Researcher: The target is peptidyl-tRNA hydrolase.

Target sequence: MKQVIAARTDLGMGRGKLAAQVAHAAMNAAENADPDAVRAWKDAGQPKIVVKVGSESELLEVSENARRRGLPTSIVRDAGRTQLDPGTATTCGIGPAQDNEVDAVTGDLSLY

Starting binder: MFEKVEAALDKLPESASLDDIHRFLDGLGERFADDEENYYETALKLAVAAVEARGEENPGRAFKRALREAWNQ

Here is the predicted structure of the unmutated complex.
């Protein structure tokens, strides 16, 4: 069981902003997951990694691939306070799900 | 970076809702945007604590406890 968060590298987000967006994505994707899967994943220490996507189109494609495979997923859009325009898609959470299922969507993406 | 996060966390009430936690995370991201040190580790610990808060009767209490426990490791 693991969770992967895909984060855009093309937005110039500051590191604190990135950290907040990753936390939002993790929380929202877990909300969409099966409660028993979430519990098993939490008991294993919530294994998660952050990977790169280079554009909005890549981020949306990752989300769509996860959705087509029936994986829990959520896109985080920024509220637009600073740094980014309102509604800018920044991150996508995938999982928690079985490692091989998550890897089918994200396994070719580079670690952040 | 933890000292900065802990100081902000002390201001988050134990009665905080999940919406308050979302706003806390947004504010944290804006306030410490330029902090380069340990940002990846901070992101993972915040994410763990946020997930622990979901489904709890007292989300704010659960979030604060989980985050402090993650950083005492």

Modeller: All structures here are predicted, and each effect on binding comes from a calculation rather than an experiment.

Researcher: What does L25S do to the starting binder, our first reference?

Modeller: L25, in helix 2, rests against target A23 and H24. The replacement is predicted to be deleterious. No reliable bound structure emerges, but a small polar serine probably cannot cover the surface that leucine does.

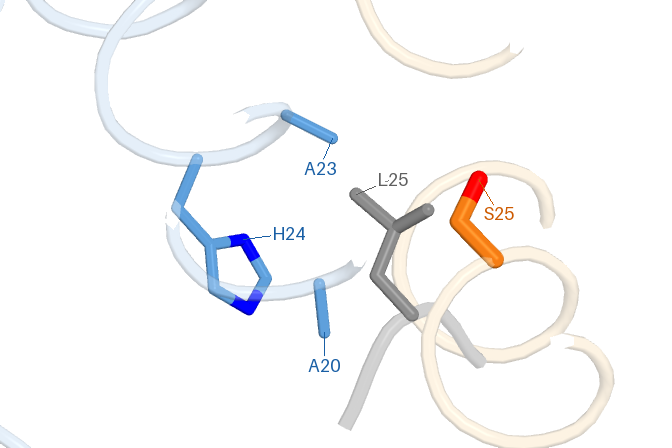
L25S beside target A20, A23 and H24, with the old side chain gray, the new one orange and target residues blue. Throughout, dashed lines are the polar contacts of just the one model drawn; the description keeps to bonds found in a majority of the models.

Researcher: What about L25M, D26L, D35Y and E52D together?

Modeller: Next to L25, D26 hydrogen-bonds to target H24. Loop residue D35 grazes target R15, and E52 in helix 3 hydrogen-bonds to target Q46. This mutant is expected to be a weaker binder. Its placement is uncertain, though leucine cannot make aspartate's side-chain hydrogen bond, which may contribute.

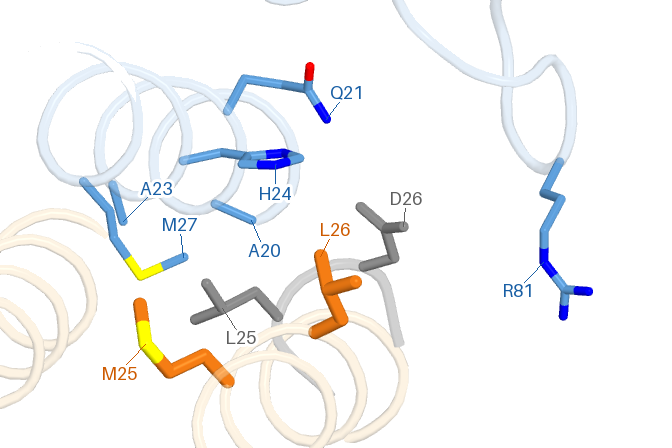
L25M and D26L near target A23, H24 and M27.

Researcher: And N38F with Y39D, in the loop before helix 3?

Modeller: N38 has no lasting contact, while Y39 lies against target R15 and L18. The pair is predicted to be strongly beneficial and enters the reference. F38 covers target R15, G16 and A19, D39 only brushes that arginine, and binder F32 gains a backbone hydrogen bond to target G16. An aromatic ring plausibly suits the surface left open by glycine and alanine, although neither replacement is tested alone.

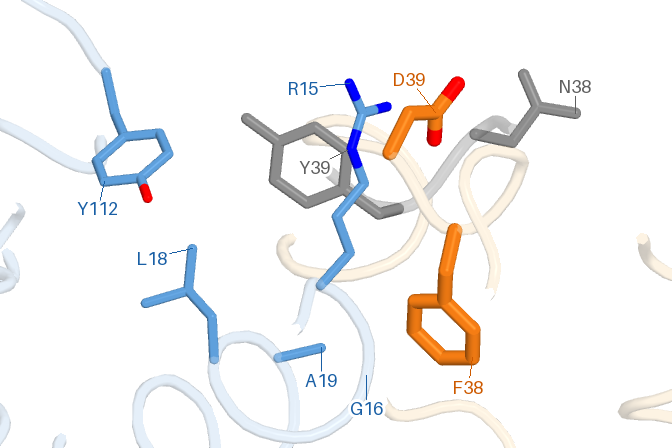
N38F and Y39D with target R15, G16, L18 and A19.

Researcher: How do L12F and E52K fare?

Modeller: L12 is in a loop with no stable target contact, whereas E52 leans on target K42 and bonds to Q46. A much weaker binder is expected. F12 makes no lasting contact either, and K52 hardly reaches those two partners. Putting a positive charge beside target K42 is the likelier cause.

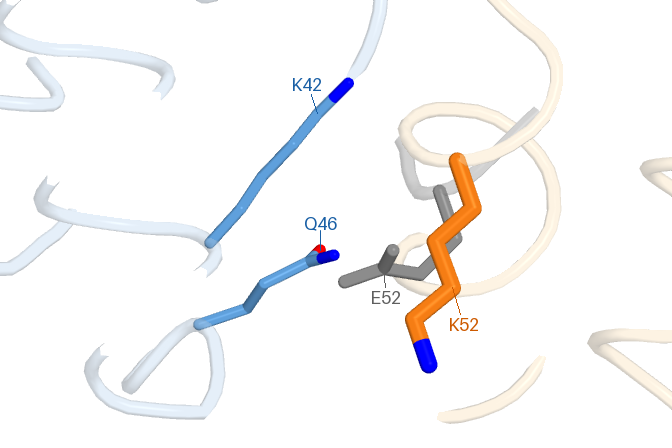
E52K next to target K42 and Q46.

Researcher: What does V48T do alone?

Modeller: V48, in helix 3, touches target Q46 and makes a backbone hydrogen bond to it. The replacement is predicted to be neutral, so the reference keeps valine. Threonine preserves both contacts and adds a hydrogen bond to target K48, perhaps offset by binder E52 losing its packing against target K42.

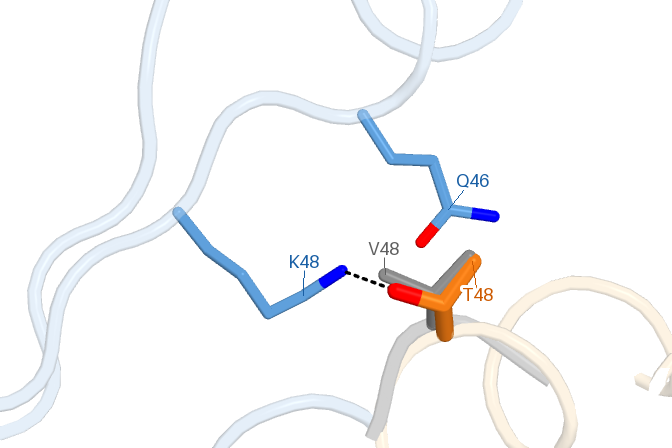
V48T with target Q46 and K48.

Researcher: What happens with E30D and F38R?

Modeller: E30 in helix 2 skims target R81 and T82, and F38 covers target R15, G16 and A19. The prediction is strongly deleterious, with no dependable bound arrangement. Trading the ring for a positive charge near target R15 could explain it, but the shorter acid at position 30 may also matter.

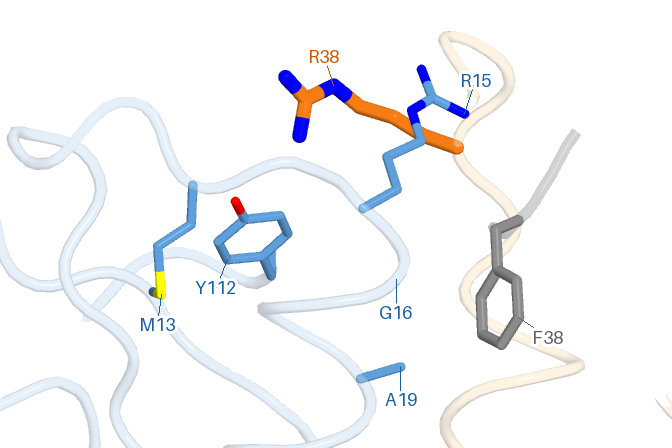
F38R, with the mutant laid onto the earlier design's pose, near target R15, G16 and A19.

Researcher: And F32A with D34L?

Modeller: F32, at the end of helix 2, shares a backbone hydrogen bond with target G16. Loop residue D34 lightly touches target G14 and Q83. The mutant is expected to be a stronger binder and becomes the reference. Neither new residue holds a contact, and several backbone bonds disappear, but E30 gains a salt bridge to target K17 and a hydrogen bond to T82, despite nearing the target's acidic D78. The benefit may therefore be indirect.

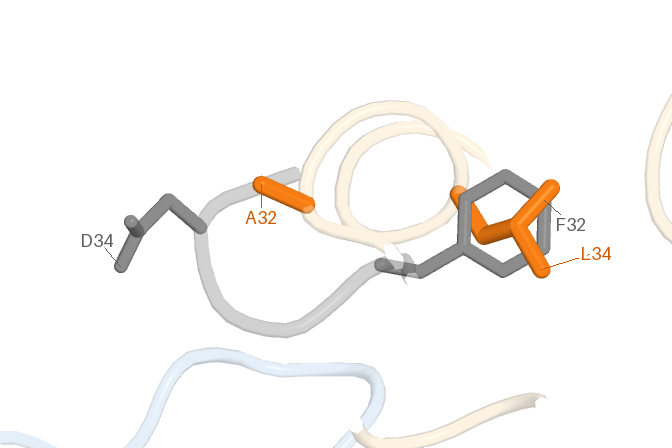
F32A and D34L, with the old binder laid onto the new pose and no target residue close enough to draw.

Researcher: What does V48T do in this background?

Modeller: V48 again contacts target Q46. Here the replacement is predicted to be beneficial, and it is carried forward. The hydrogen bond to target K48 forms again, now with no loss at binder E52, and binder A47 gains contact with target V22. The value of the added hydroxyl seems to depend on how the rest of the interface settles.

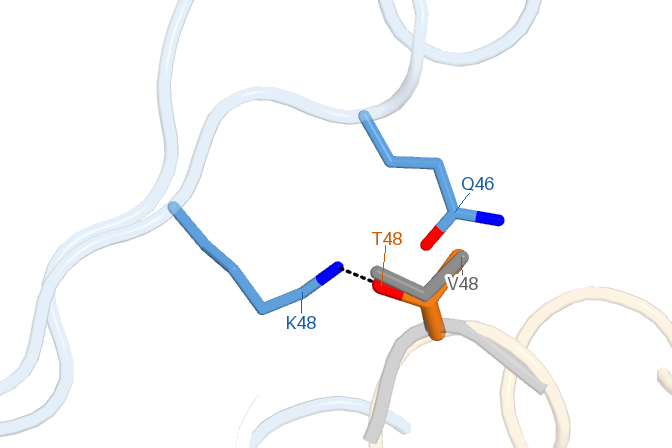
V48T in this background, beside target Q46 and K48.

Researcher: Suppose A32F puts the phenylalanine back.

Modeller: A32 has no persistent target contact. The reversal is predicted to be strongly deleterious. Binder F32 and A33 regain backbone bonds to target G16 and R15 respectively, but E30 loses its bond to target T82 and D35 leaves target G14. Alanine may allow a better local arrangement in this background.

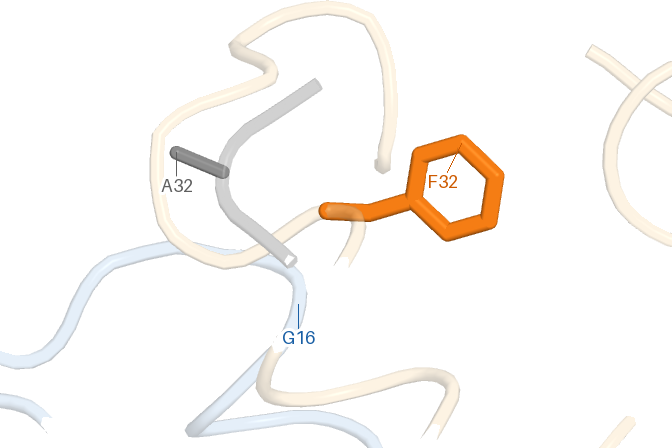
A32F next to target G16.

Researcher: What if A32F comes with F38W, Y40L and R54V?

Modeller: A32 is unengaged, and F38 covers target R15, G16 and A19. Y40 in helix 3 touches target V50 and Y112, bonding to the former's backbone. R54, in the following loop, lies on target M27 and E31. This combination is expected to be a stronger binder, and all four replacements enter the reference.

W38 covers the same patch, L40 keeps target V50, and F32 bonds to target G16. V54 adds contact with target A30 and a backbone bond to K42, while binder H22 gains a bond to target N28. Since A32F alone is unfavorable, the other three probably compensate, perhaps through better nonpolar packing, but their shares cannot be separated.

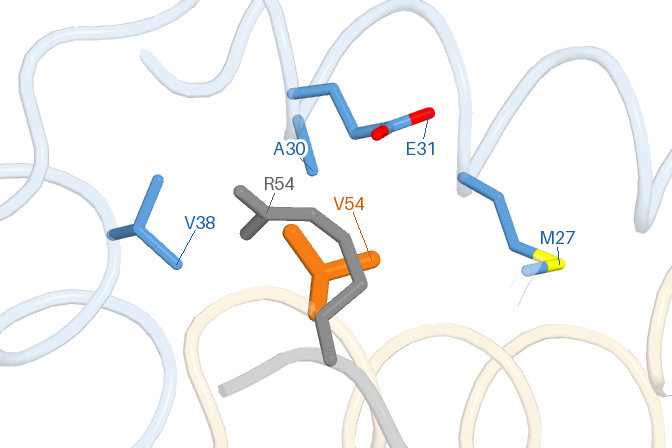
R54V among target M27, A30, E31 and V38.

Researcher: How about L25A, E36K, L40R and V54M?

Modeller: L25 sits on target A23 and H24, loop residue E36 has a backbone bond to target R15, L40 meets target V50, and V54 lies against target M27, A30 and E31. The set is predicted to be strongly deleterious. K36 and M54 preserve the old contacts, but A25 touches only target A20, and R40 leaves target V50 to bond with the backbone of Y112. Losing the packing of both leucines is a plausible cause.

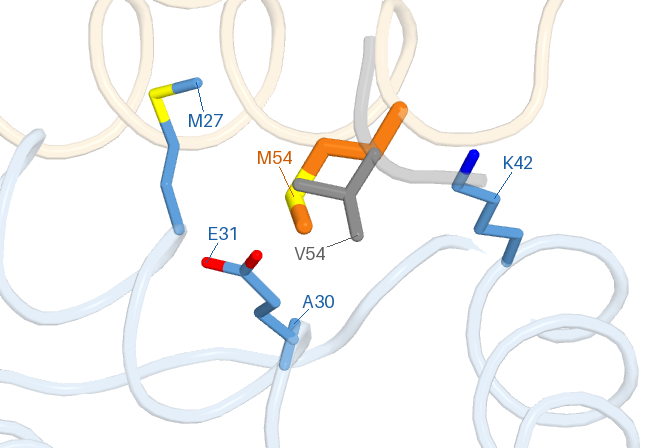
V54M with target M27, A30, E31 and K42.

Researcher: What comes of A33D, E36D, T48A and E52K?

Modeller: Loop residue A33 makes backbone bonds with target R15 and G16, and E36 with that same arginine. T48 and E52 both engage target Q46, and E52 also holds target K42. Weaker binding is expected. D33 disengages, D36 and K52 keep only glancing contacts, and A48 retains just its backbone bond. Binder E56 also loses a salt bridge to target R39. The losses are too widespread to blame on one replacement.

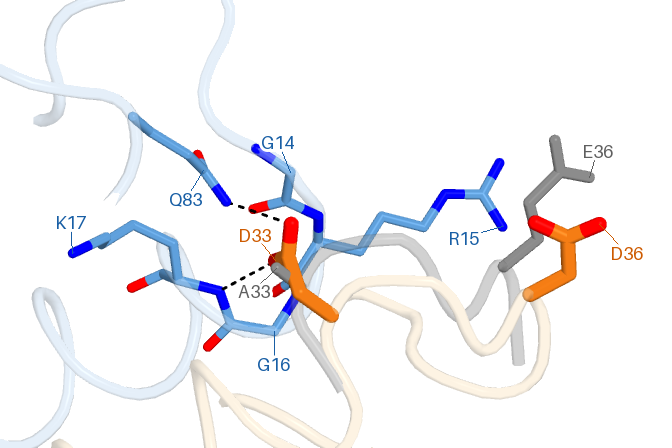
A33D and E36D near target R15, G16 and K17.

Researcher: And F32L with A47V?

Modeller: F32 bonds through its backbone to target G16, while A47 in helix 3 nestles against target V22, A23 and K48. This mutant is expected to be a far weaker binder. V47 keeps those neighbors, but binder positions 32 and 33 lose their backbone bonds, and L46 leaves target A19. The branched valine may wedge the helix outward, or L32 may disturb the adjoining loop.

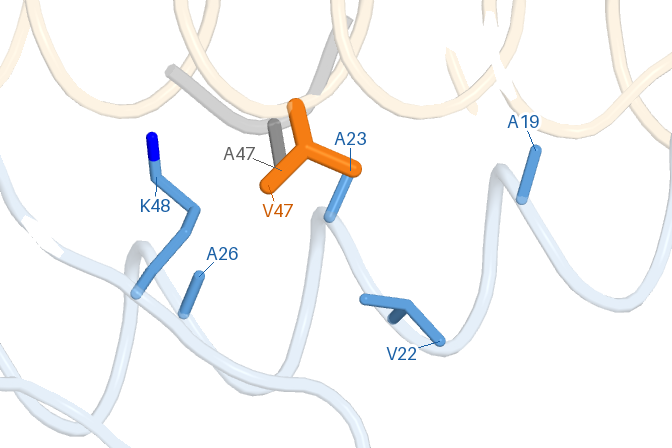
A47V facing target A19, V22, A23, A26 and K48.

Researcher: What is the effect of E30R and V51A?

Modeller: E30 pairs with target K17 and bonds to T82. V51 in helix 3 touches target A26, W41 and Q46, with a backbone bond to K42. The pair is predicted to be neutral, leaving the reference unchanged. R30 still touches target T82 but approaches the like-charged R81, and A51 keeps only target A26 and W41. The contacts do not explain this tolerance.

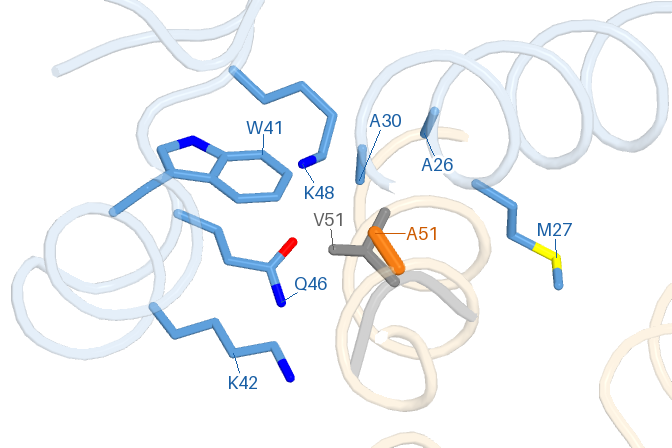
V51A near target A26, W41, K42 and Q46.

Researcher: What about E36W with W38S?

Modeller: E36 has its backbone bond to target R15, and W38 covers target R15, G16 and A19. The prediction is deleterious. Neither new residue stays in contact, although binder L34 reaches target G16 and D39 forms a salt bridge with target R15. A ring at position 36 apparently cannot stand in for one at 38.

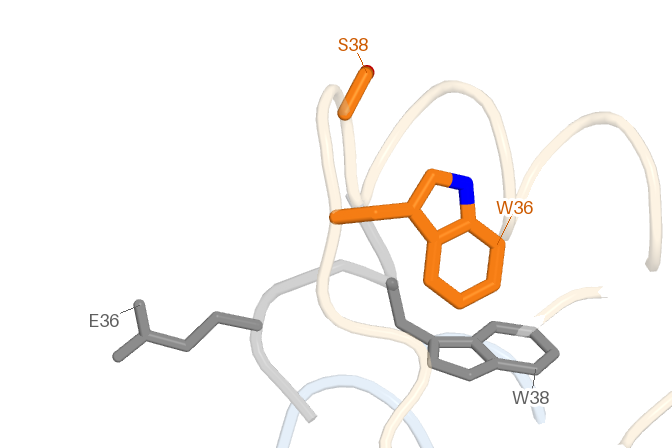
W38S and E36W, with the old binder laid onto the new pose and no target residue near enough to show.

Researcher: How do L25Y, A47G, A50F and V54R compare with the reference?

Modeller: L25 and A47 both meet target A23, while A50 in helix 3 and V54 both touch target M27. A much weaker binder is predicted, and its position on the target is unresolved. The two rings may crowd the target helix, and glycine may destabilize binder helix 3.

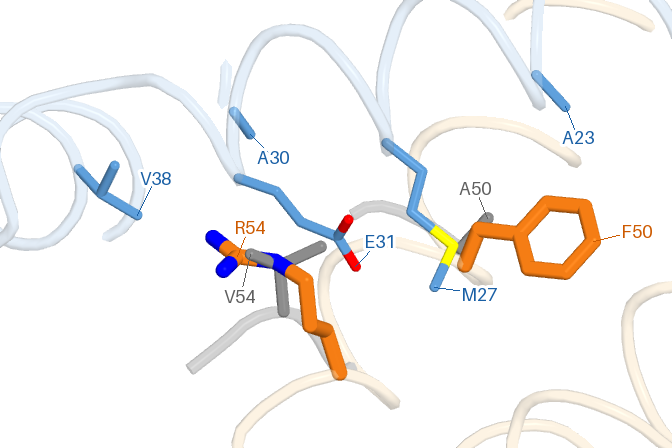
V54R and A50F near target A23, M27, A30 and E31.

Researcher: And H22M, E30Y, A50W and V51W?

Modeller: H22 in helix 2 hydrogen-bonds to target H24 and N28 and, like A50, touches target M27. E30 holds target K17 and T82, and V51 meets target A26, W41 and Q46. Together the replacements are predicted to be strongly deleterious. The binder shifts: M22 and W50 touch only target M27, Y30 moves to target R81, and W51 reaches target A30, E31 and V38. Added bulk and lost polar bonds probably both contribute.

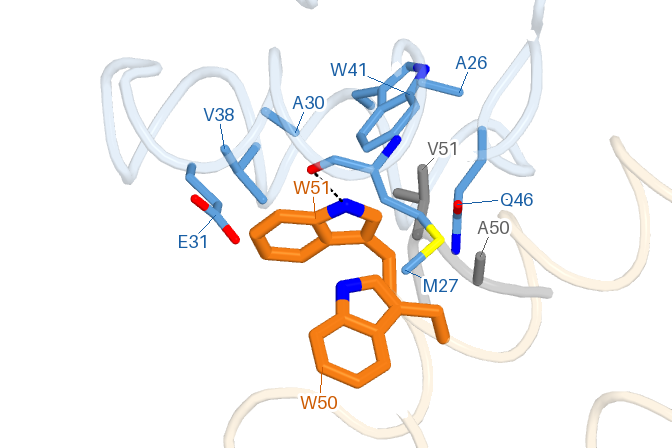
V51W and A50W among target A26, M27, A30, V38 and W41.

Researcher: Which design ranks highest overall?

Modeller: The current reference, carrying D34L, N38W, Y39D, Y40L, V48T and R54V relative to the start. It is expected to be a much stronger binder, and its interface is predicted with confidence.

Its sequence: MFEKVEAALDKLPESASLDDIHRFLDGLGERFALDEEWDLETALKLATAAVEAVGEENPGRAFKRALREAWNQ

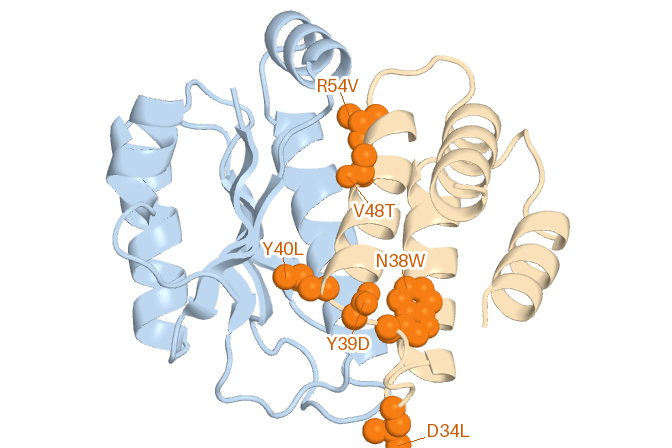
The whole final complex, with the target pale blue, the binder pale orange and side chains that differ from the start as orange spheres.

Researcher: What does this target want from a binder?

Modeller: The predictions favor a close nonpolar fit along the target helix from A19 to A30. The binder supplies it with leucine at 25, alanines at 47 and 50, and valines at 51 and 54, while leucine at 40 reaches target V50. They also favor an aromatic residue at binder position 38, over target R15, G16 and A19.

Around that core, the preferred design uses polar side chains: H22 and D26 for target H24, and E52 for target K42 and Q46. The best choices at binder positions 32 and 48 depend on background, and E30R with V51A is tolerated.

The predictions argue against shrinking binder L25, removing the ring at 38, placing positive charge at 38, 40 or 52, and adding bulk at 47, 50 or 51. Most of these cautions come from combined replacements, so they are less certain for any single position.